Client: How does a nanobody get hold of a surface where acidic side chains lie beside greasy helical patches and a loop? That is the site on my target, an N-acetyltransferase domain-containing protein.

The target sequence is: MVILRPYSPLDLDALYTICVKTGDSGRDATPLHNDLDLIGHIYAAPYGVLEPENVFVAEDENGVGGYVVGTLDTDRFADRLDTEWWPALQARYASADDMTEADQGRIGAIMQPHRSPEDLVRDYPAHIHMNLLPHLRGQRVGSRLLGLWIDQARAKGVTGIHLGASARNEGGMAFWSRSGFTRLREDGAVWFGMKL

The starting nanobody is: QVQLAESGGGLVQAGGSLRLSCAASGRTDSLRTMGWFRQAPGKERDFVAGILLLFGSTYYADSVKGRFTITRDNYKNTLYLQMDSLKPEDTAVYYCKGFLRNNVDLEEGYVWGQGTLVTVSS

Modelled complex:
Amino acid sequence: MVILRPYSPLDLDALYTICVKTGDSGRDATPLHNDLDLIGHIYAAPYGVLEPENVFVAEDENGVGGYVVGTLDTDRFADRLDTEWWPALQARYASADDMTEADQGRIGAIMQPHRSPEDLVRDYPAHIHMNLLPHLRGQRVGSRLLGLWIDQARAKGVTGIHLGASARNEGGMAFWSRSGFTRLREDGAVWFGMKL
Amino acid sequence: QVQLAESGGGLVQAGGSLRLSCAASGRTDSLRTMGWFRQAPGKERDFVAGILLLFGSTYYADSVKGRFTITRDNYKNTLYLQMDSLKPEDTAVYYCKGFLRNNVDLEEGYVWGQGTLVTVSS
Repeated sequence: MVILRPYSPLDLDALYTICVKTGDSGRDATPLHNDLDLIGHIYAAPYGVLEPENVFVAEDENGVGGYVVGTLDTDRFADRLDTEWWPALQARYASADDMTEADQGRIGAIMQPHRSPEDLVRDYPAHIHMNLLPHLRGQRVGSRLLGLWIDQARAKGVTGIHLGASARNEGGMAFWSRSGFTRLREDGAVWFGMKL
Repeated sequence: QVQLAESGGGLVQAGGSLRLSCAASGRTDSLRTMGWFRQAPGKERDFVAGILLLFGSTYYADSVKGRFTITRDNYKNTLYLQMDSLKPEDTAVYYCKGFLRNNVDLEEGYVWGQGTLVTVSS
């Protein structure tokens, strides 16, 4: 039985695990990295630490195996990251050793963090990231988890949600389209949006 | 290769204070988070407080929020739990826990200390 529930700070280590195990366009990124926390530092942990109220997890007998993270205000969240999140990471990785090519790419993103495109944020101010370990896929866990996030966002007056997906993540691409997101453009990532 | 050793437990009257310490040794640069858990007799271990070491972000169980403070001394690799306004229901064995960074196995990516007993008398 899969239980969907609000995030707890105790789930933080699971966010890191799930993120790296799904970080190669939905596939396990652990073989690509020597630093297995890098992807989670960028795409999962900041939401659990700074906006835990906007995180939901999926749990079964094997533990937490899925999450949806996000923020209701993309630009405000990015401002928080600039002051509360990126500086410590930039200091930690300033002299990192034994980095793979994939590690170096993620470190580059940490050293020069970028934001969602301004026009996208104007129309879709909230954003999310969602990842499920393989054993939770194909059971409507993703749809149910997304539903919790959307219901809360609607109740709080959010007008639109965006997300970026890898074109190489075929299952994720199909999922977003079937979930009511509109494919908007491709610009490094495939950008999807949903008006609320 | 990380070892955790708790100290500072003891007997204290309700309303009093204690400070627990958790000394980390070995590969302490491999820790992502540290925290305190407690176990009253016949109960499961309950979360008390935690810290994400790189950022210093702290978080607390509702039952101790405002009374307990978690801090860390980076030079000594020591985690502290300052416990103020103690109540009899705070009586438990207190355990230090560390979760390893660069780990994808949640069932084996952590270490526990041996525990220190705190008894709060009425």

Consultant: Burying a greasy patch tends to be favorable, while burying a polar group costs energy unless a partner replaces its water. Every structure and binding outcome here comes from computation rather than experiment. Each candidate is compared with the baseline, the best design so far, and residues are numbered sequentially along each chain, not by an antibody scheme.

Client: In the binder's CDR3, V104 rests against target K21. Would V104T strengthen the predicted grip?

Consultant: No, it greatly weakens it, so valine stays. The threonine's backbone hydrogen-bonds to K21, but the packing is gone. Swapping a methyl for a hydroxyl probably makes a poorer partner for the lysine's hydrocarbon stem.

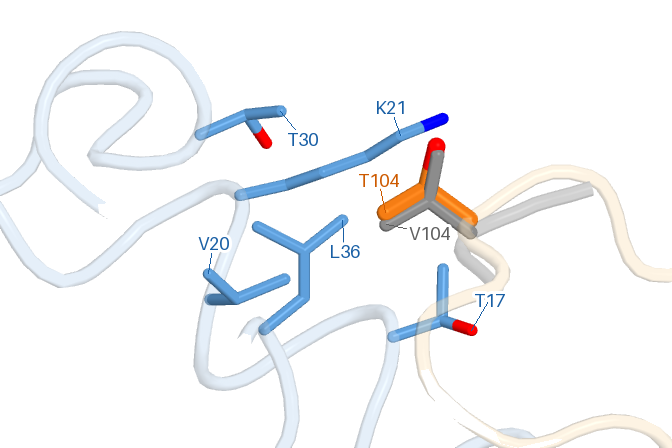
V104T near target T17, V20, K21, T30 and L36, with the old side chain gray, the new one orange and target residues blue. Dashes in these pictures mark polar contacts in a single prediction; the text goes by what most predictions agree on, which may be fewer bonds.

Client: F99, also in CDR3, lies against target D13. Characterise the outcome of F99L.

Consultant: Predicted binding is impaired. Leucine only grazes D13, so it seems to give up the ring's contact without offering the carboxylate anything polar in return.

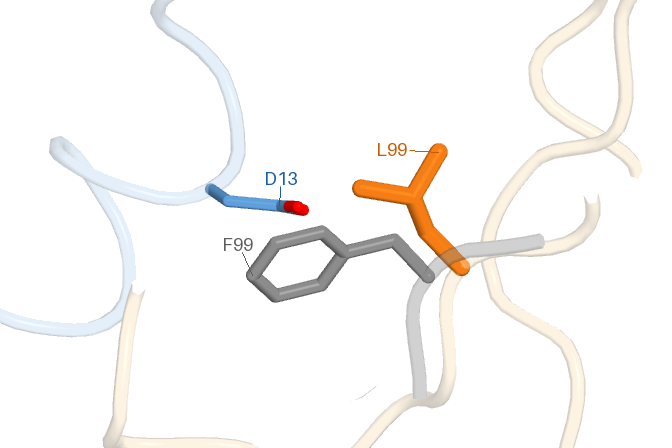
F99L beside target D13.

Client: CDR3's N102 touches target D35, hydrogen-bonds to the backbone of L36, and uses its own backbone to bond with D37. Is N102W a stronger binder, a weaker binder, or no change?

Consultant: A far weaker binder, by prediction. The candidate has no reliable placement, so its contacts are unknown. A bulky indole presumably cannot reproduce the small amide's fit against that target loop.

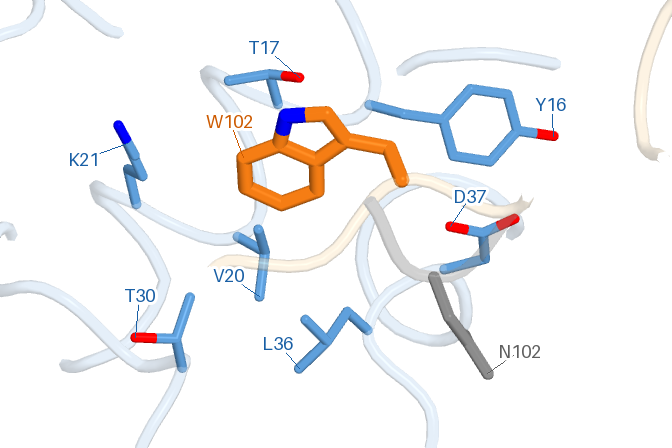
N102W laid onto the earlier design's pose, near target Y16, T17, K21, L36 and D37.

Client: L52 in CDR2 sits against target L12 and W85. Tell me whether L52R affects binding.

Consultant: It seems to: modelled binding weakens sharply, and no trustworthy arrangement emerges. The likely cost is pushing a charged group into a hydrophobic patch.

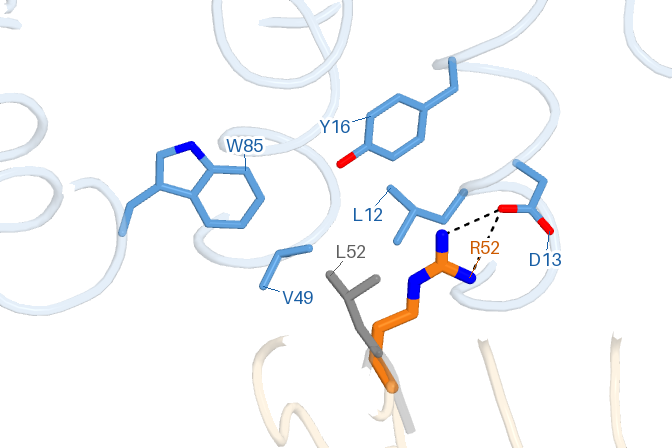
L52R among target L12, D13, Y16, V49 and W85.

Client: Nearby in CDR2, L54 leans on target R92. Would L54F be a stronger or a weaker candidate?

Consultant: Weaker, the prediction suggests. The ring reaches target A88 and L89 as well as R92, and binder R101 gains a salt bridge with target D35. Those contacts don't explain the decline, but they do show that touching more of the target need not help.

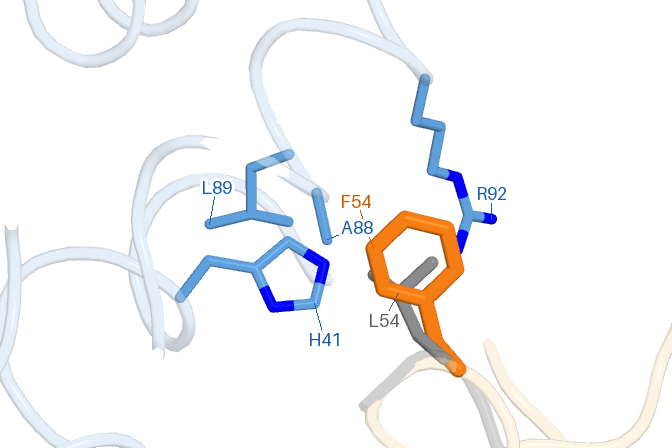
L54F with target H41, A88, L89 and R92.

Client: F55 in CDR2 nestles against target W85, A88 and L89. Would F55N tighten the grip?

Consultant: No, the computed grip is much weaker, and the binder's position becomes uncertain. A small polar amide is probably a poor cover for that nonpolar stretch of helix.

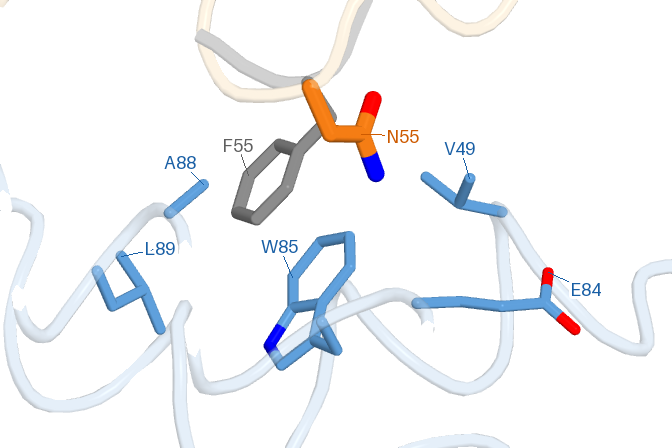
F55N overlaid on the earlier design's pose, with target V49, E84, W85, A88 and L89.

Client: F55Y adds a hydroxyl to the ring that meets those same target residues. How would you characterise that outcome?

Consultant: Severely impaired binding is predicted, with no dependable structure to inspect. Being aromatic is evidently not enough. The hydroxyl may lack room, or may be buried without a hydrogen-bond partner.

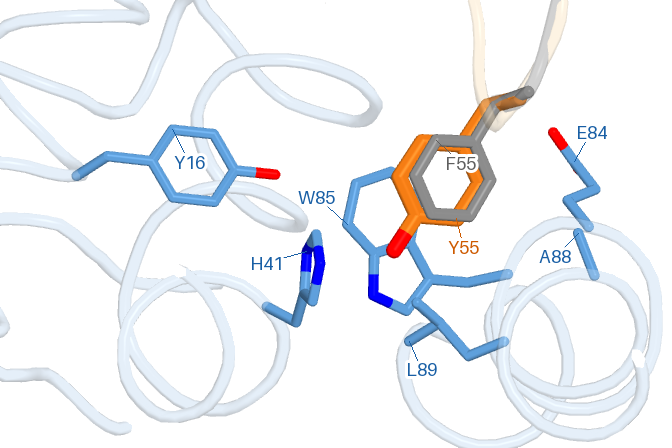
F55Y laid onto the earlier design's pose, with target Y16, H41, E84, W85, A88 and L89.

Client: F55S puts a short side chain where the ring meets target W85, A88 and L89. Stronger, weaker, or no change?

Consultant: Far weaker in the model, again without a settled placement. Serine would leave most of the ring's space empty. Taken together, these replacements suggest that the patch prefers a sizeable, wholly nonpolar side chain.

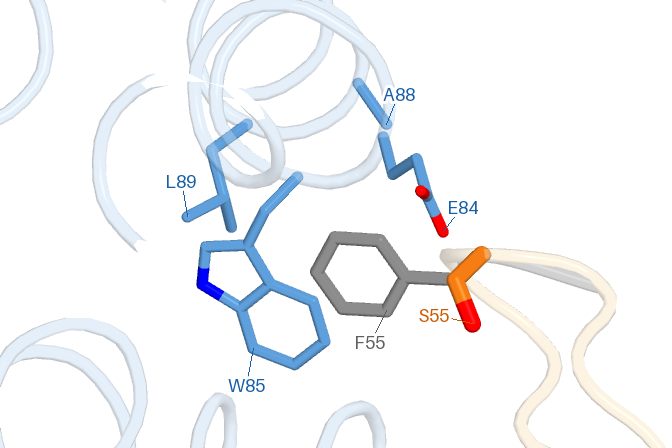
F55S superimposed on the earlier design's pose, with target E84, W85, A88 and L89.

Client: Back in CDR3, N102 lies along target D35, L36 and D37. Does N102R affect binding?

Consultant: It appears to: predicted binding falls steeply, and no convincing complex forms. A positive charge looks attractive beside aspartates, but the asparagine's short reach and hydrogen-bond geometry probably matter more. The starting design remains the baseline.

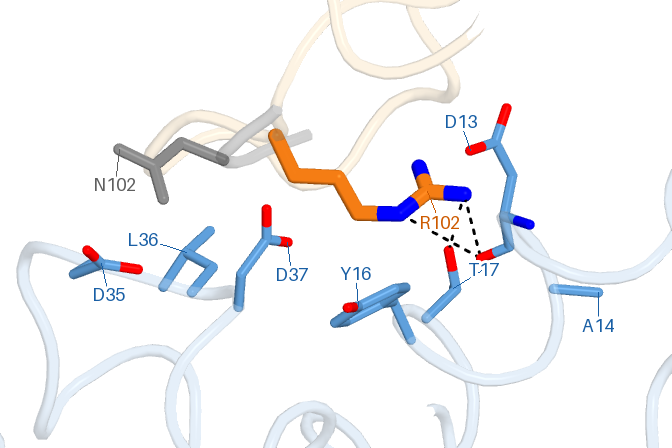
N102R near target D13, Y16, T17, D35, L36 and D37.

Client: L52F changes the CDR2 leucine that touches target L12 and W85. Is that a stronger or a weaker candidate?

Consultant: Stronger, according to the prediction, and L52F is carried into the baseline. Phenylalanine keeps those contacts and extends to target Y16 and V49. It likely fills a hydrophobic hollow more completely than leucine, without the charge that arginine brings.

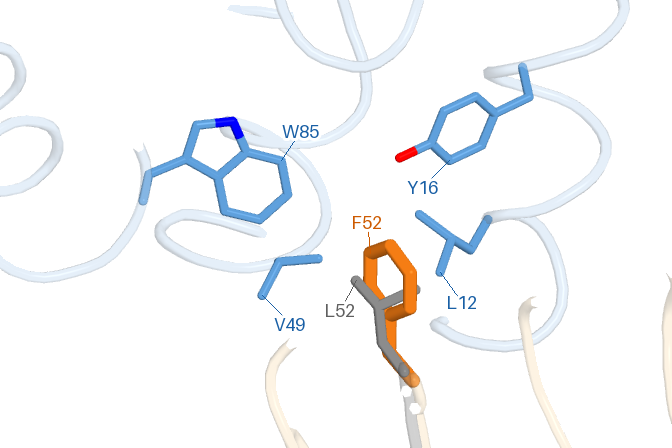
L52F among target L12, Y16, V49 and W85.

Client: R32 in CDR1 forms salt bridges with target D13 and D37 and rests on Y16. Would R32L strengthen the grip?

Consultant: No, the expected grip is far weaker, and the binder cannot be placed with confidence. Leucine retains some hydrocarbon surface but cannot pair with the carboxylates, which is the probable loss.

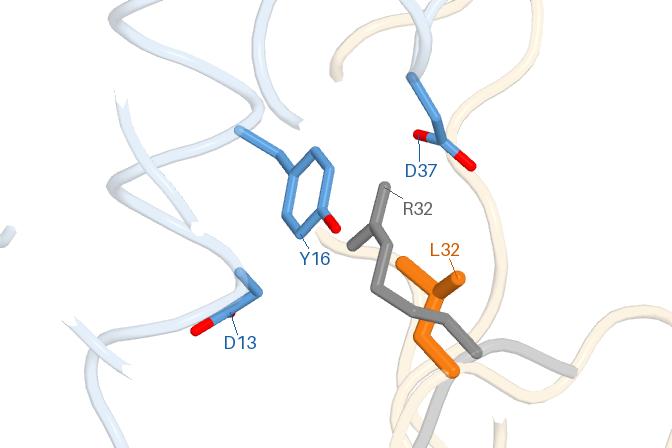
R32L with target D13, Y16 and D37.

Client: Binder F99 still lies against target D13. Characterise the outcome of F99N.

Consultant: Predicted binding improves, so F99N joins L52F in the baseline. Asparagine stays in contact with D13, while binder R101 stops pressing against target R92. An amide plausibly suits a carboxylate's surroundings better than phenylalanine or leucine does. Easing the contact between like-charged arginines may also help, though the contacts don't settle the cause.

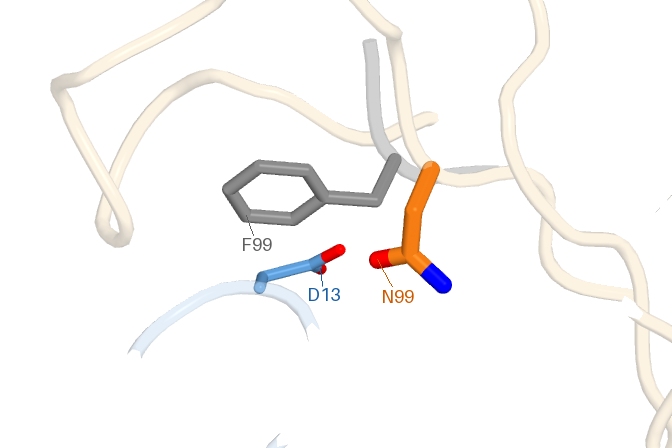
F99N beside target D13.

Client: Y59 in CDR2 sits on target P9. Where does Y59F belong: stronger, weaker, or no change?

Consultant: No real change is predicted, and the baseline keeps tyrosine. Phenylalanine meets P9 too, which suggests that the ring makes this contact and the hydroxyl adds little.

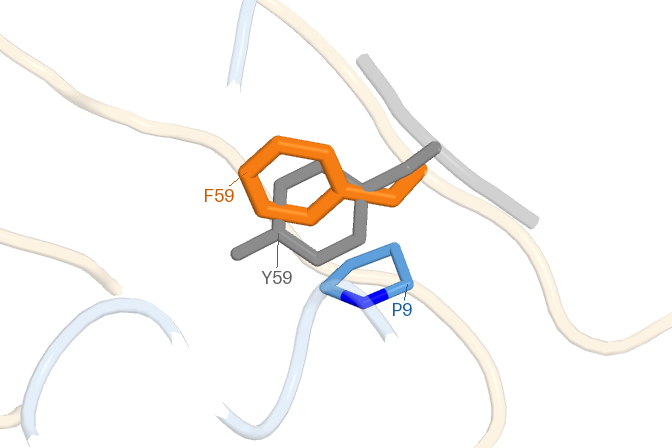
Y59F beside target P9.

Client: In this baseline, binder N102 hydrogen-bonds to the backbone of target N34 and L36, touches D35 and L36, and bonds through its own backbone to D37. Tell me whether N102F affects binding.

Consultant: It seems to: computed binding weakens. The ring lies against target T17 and L36, but the hydrogen bonds disappear. Binder R101 gains contact with target D37, while binder V104 loses target K21 and binder L106 loses target D13 and A14. The asparagine may therefore help position the rest of CDR3.

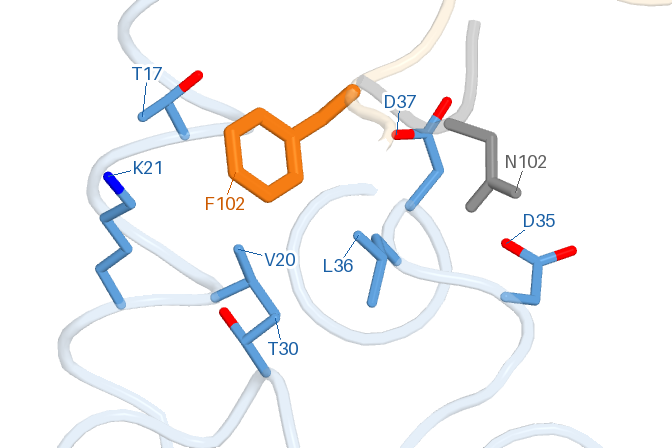
N102F near target T17, K21, D35, L36 and D37.

Client: R32S shortens the CDR1 residue that bridges target D13 and D37 and touches Y16. A stronger or a weaker candidate?

Consultant: Much weaker, as modelled, with no credible docking arrangement. A small polar side chain rescues this position no more than a greasy one, so arginine's charge and reach both seem to matter.

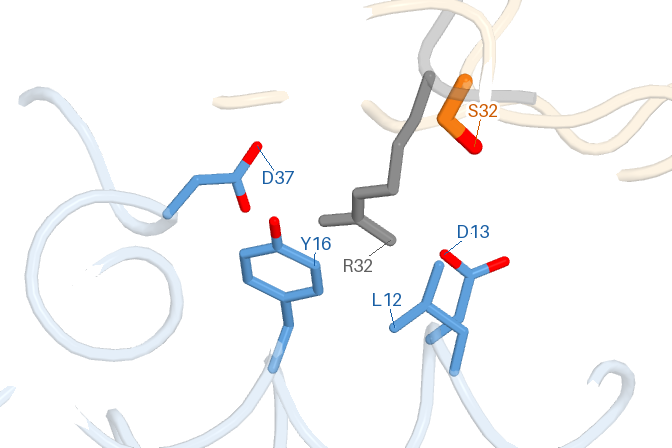
R32S with target L12, D13, Y16 and D37.

Client: S57 in CDR2 only brushes target V49. Would S57G strengthen the grip?

Consultant: No, predicted binding stays roughly where it is, and serine is kept. Glycine makes no lasting contact with the target. Elsewhere, binder R32 gains contact with target L12, binder N99 hydrogen-bonds to target D13, and binder R101 meets target R92 again, while binder F52 loses target Y16. These shifts may offset one another or simply matter little.

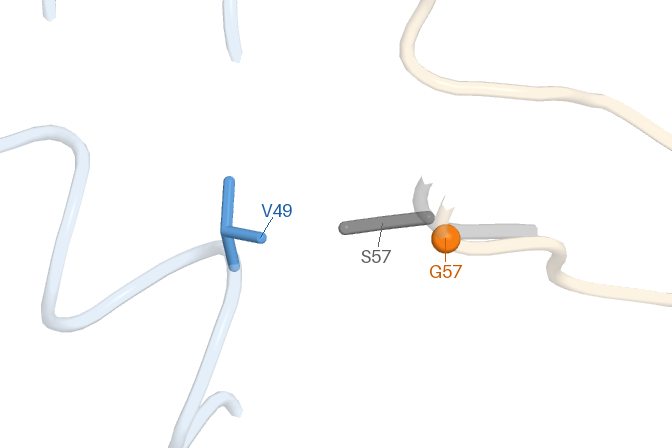
S57G beside target V49.

Client: N102E replaces the CDR3 asparagine that hydrogen-bonds to target N34, L36 and D37. How would you characterise this mutation?

Consultant: Binding is predicted to be impaired, so asparagine stays. Glutamate hydrogen-bonds to target T17 and touches T17 and L36, abandoning the original bonds. Binder N99 gains a hydrogen bond to target D13 and binder R101 contacts target D37, but binder V104 loses target K21 and binder L106 loses target D13 and A14. The resemblance to N102F suggests that losing the loop anchor is the main cost, rather than the added negative charge alone.

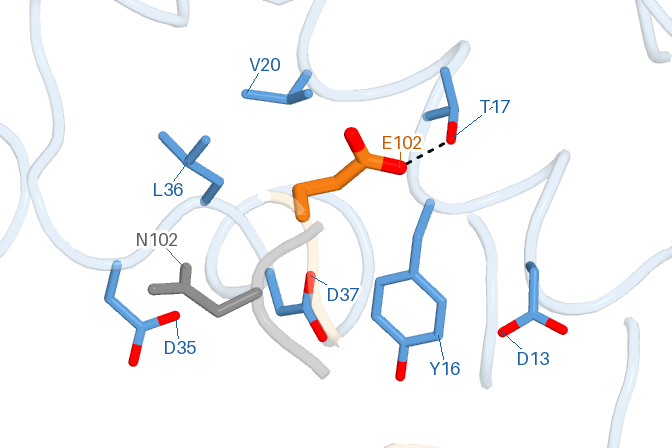
N102E near target D13, Y16, T17, D35, L36 and D37.

Client: Which design comes out best overall?

Consultant: The one carrying L52F and F99N. It is predicted to bind far better than the start, and its interface is modelled with confidence.

Its sequence is: QVQLAESGGGLVQAGGSLRLSCAASGRTDSLRTMGWFRQAPGKERDFVAGIFLLFGSTYYADSVKGRFTITRDNYKNTLYLQMDSLKPEDTAVYYCKGNLRNNVDLEEGYVWGQGTLVTVSS

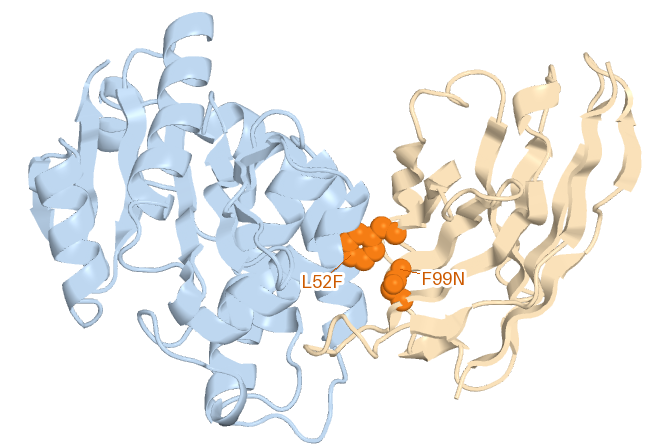
The whole final complex, with the target pale blue, the binder pale orange and the L52F and F99N side chains as orange spheres.

Client: So what does this target want from a binder?

Consultant: The predictions favor nonpolar rings in CDR2 alongside well-placed polar groups in CDR1 and CDR3. In the final model, binder F52 covers target L12, Y16 and V49, and binder F55 covers target W85, A88 and L89. On the polar side, they favor arginine at binder position 32 to pair with target D13 and D37, asparagine at 99 beside D13, and asparagine at 102 to hydrogen-bond with the target loop's backbone.

Around that core, they prefer valine over threonine at binder position 104, against target K21, and leucine over phenylalanine at 54. Position 59 accepts tyrosine or phenylalanine, and 57 accepts serine or glycine. Framework F47 touches target L10 and CDR3's L106 touches target D13 and A14, but no candidate tests their importance.

The predictions argue against removing the binder's charge at 32, introducing arginine at 52, adding polarity at 55, even a single hydroxyl, or putting a bulky or charged residue at 102. Extra bulk appears to pay only where the target has hydrophobic room to receive it.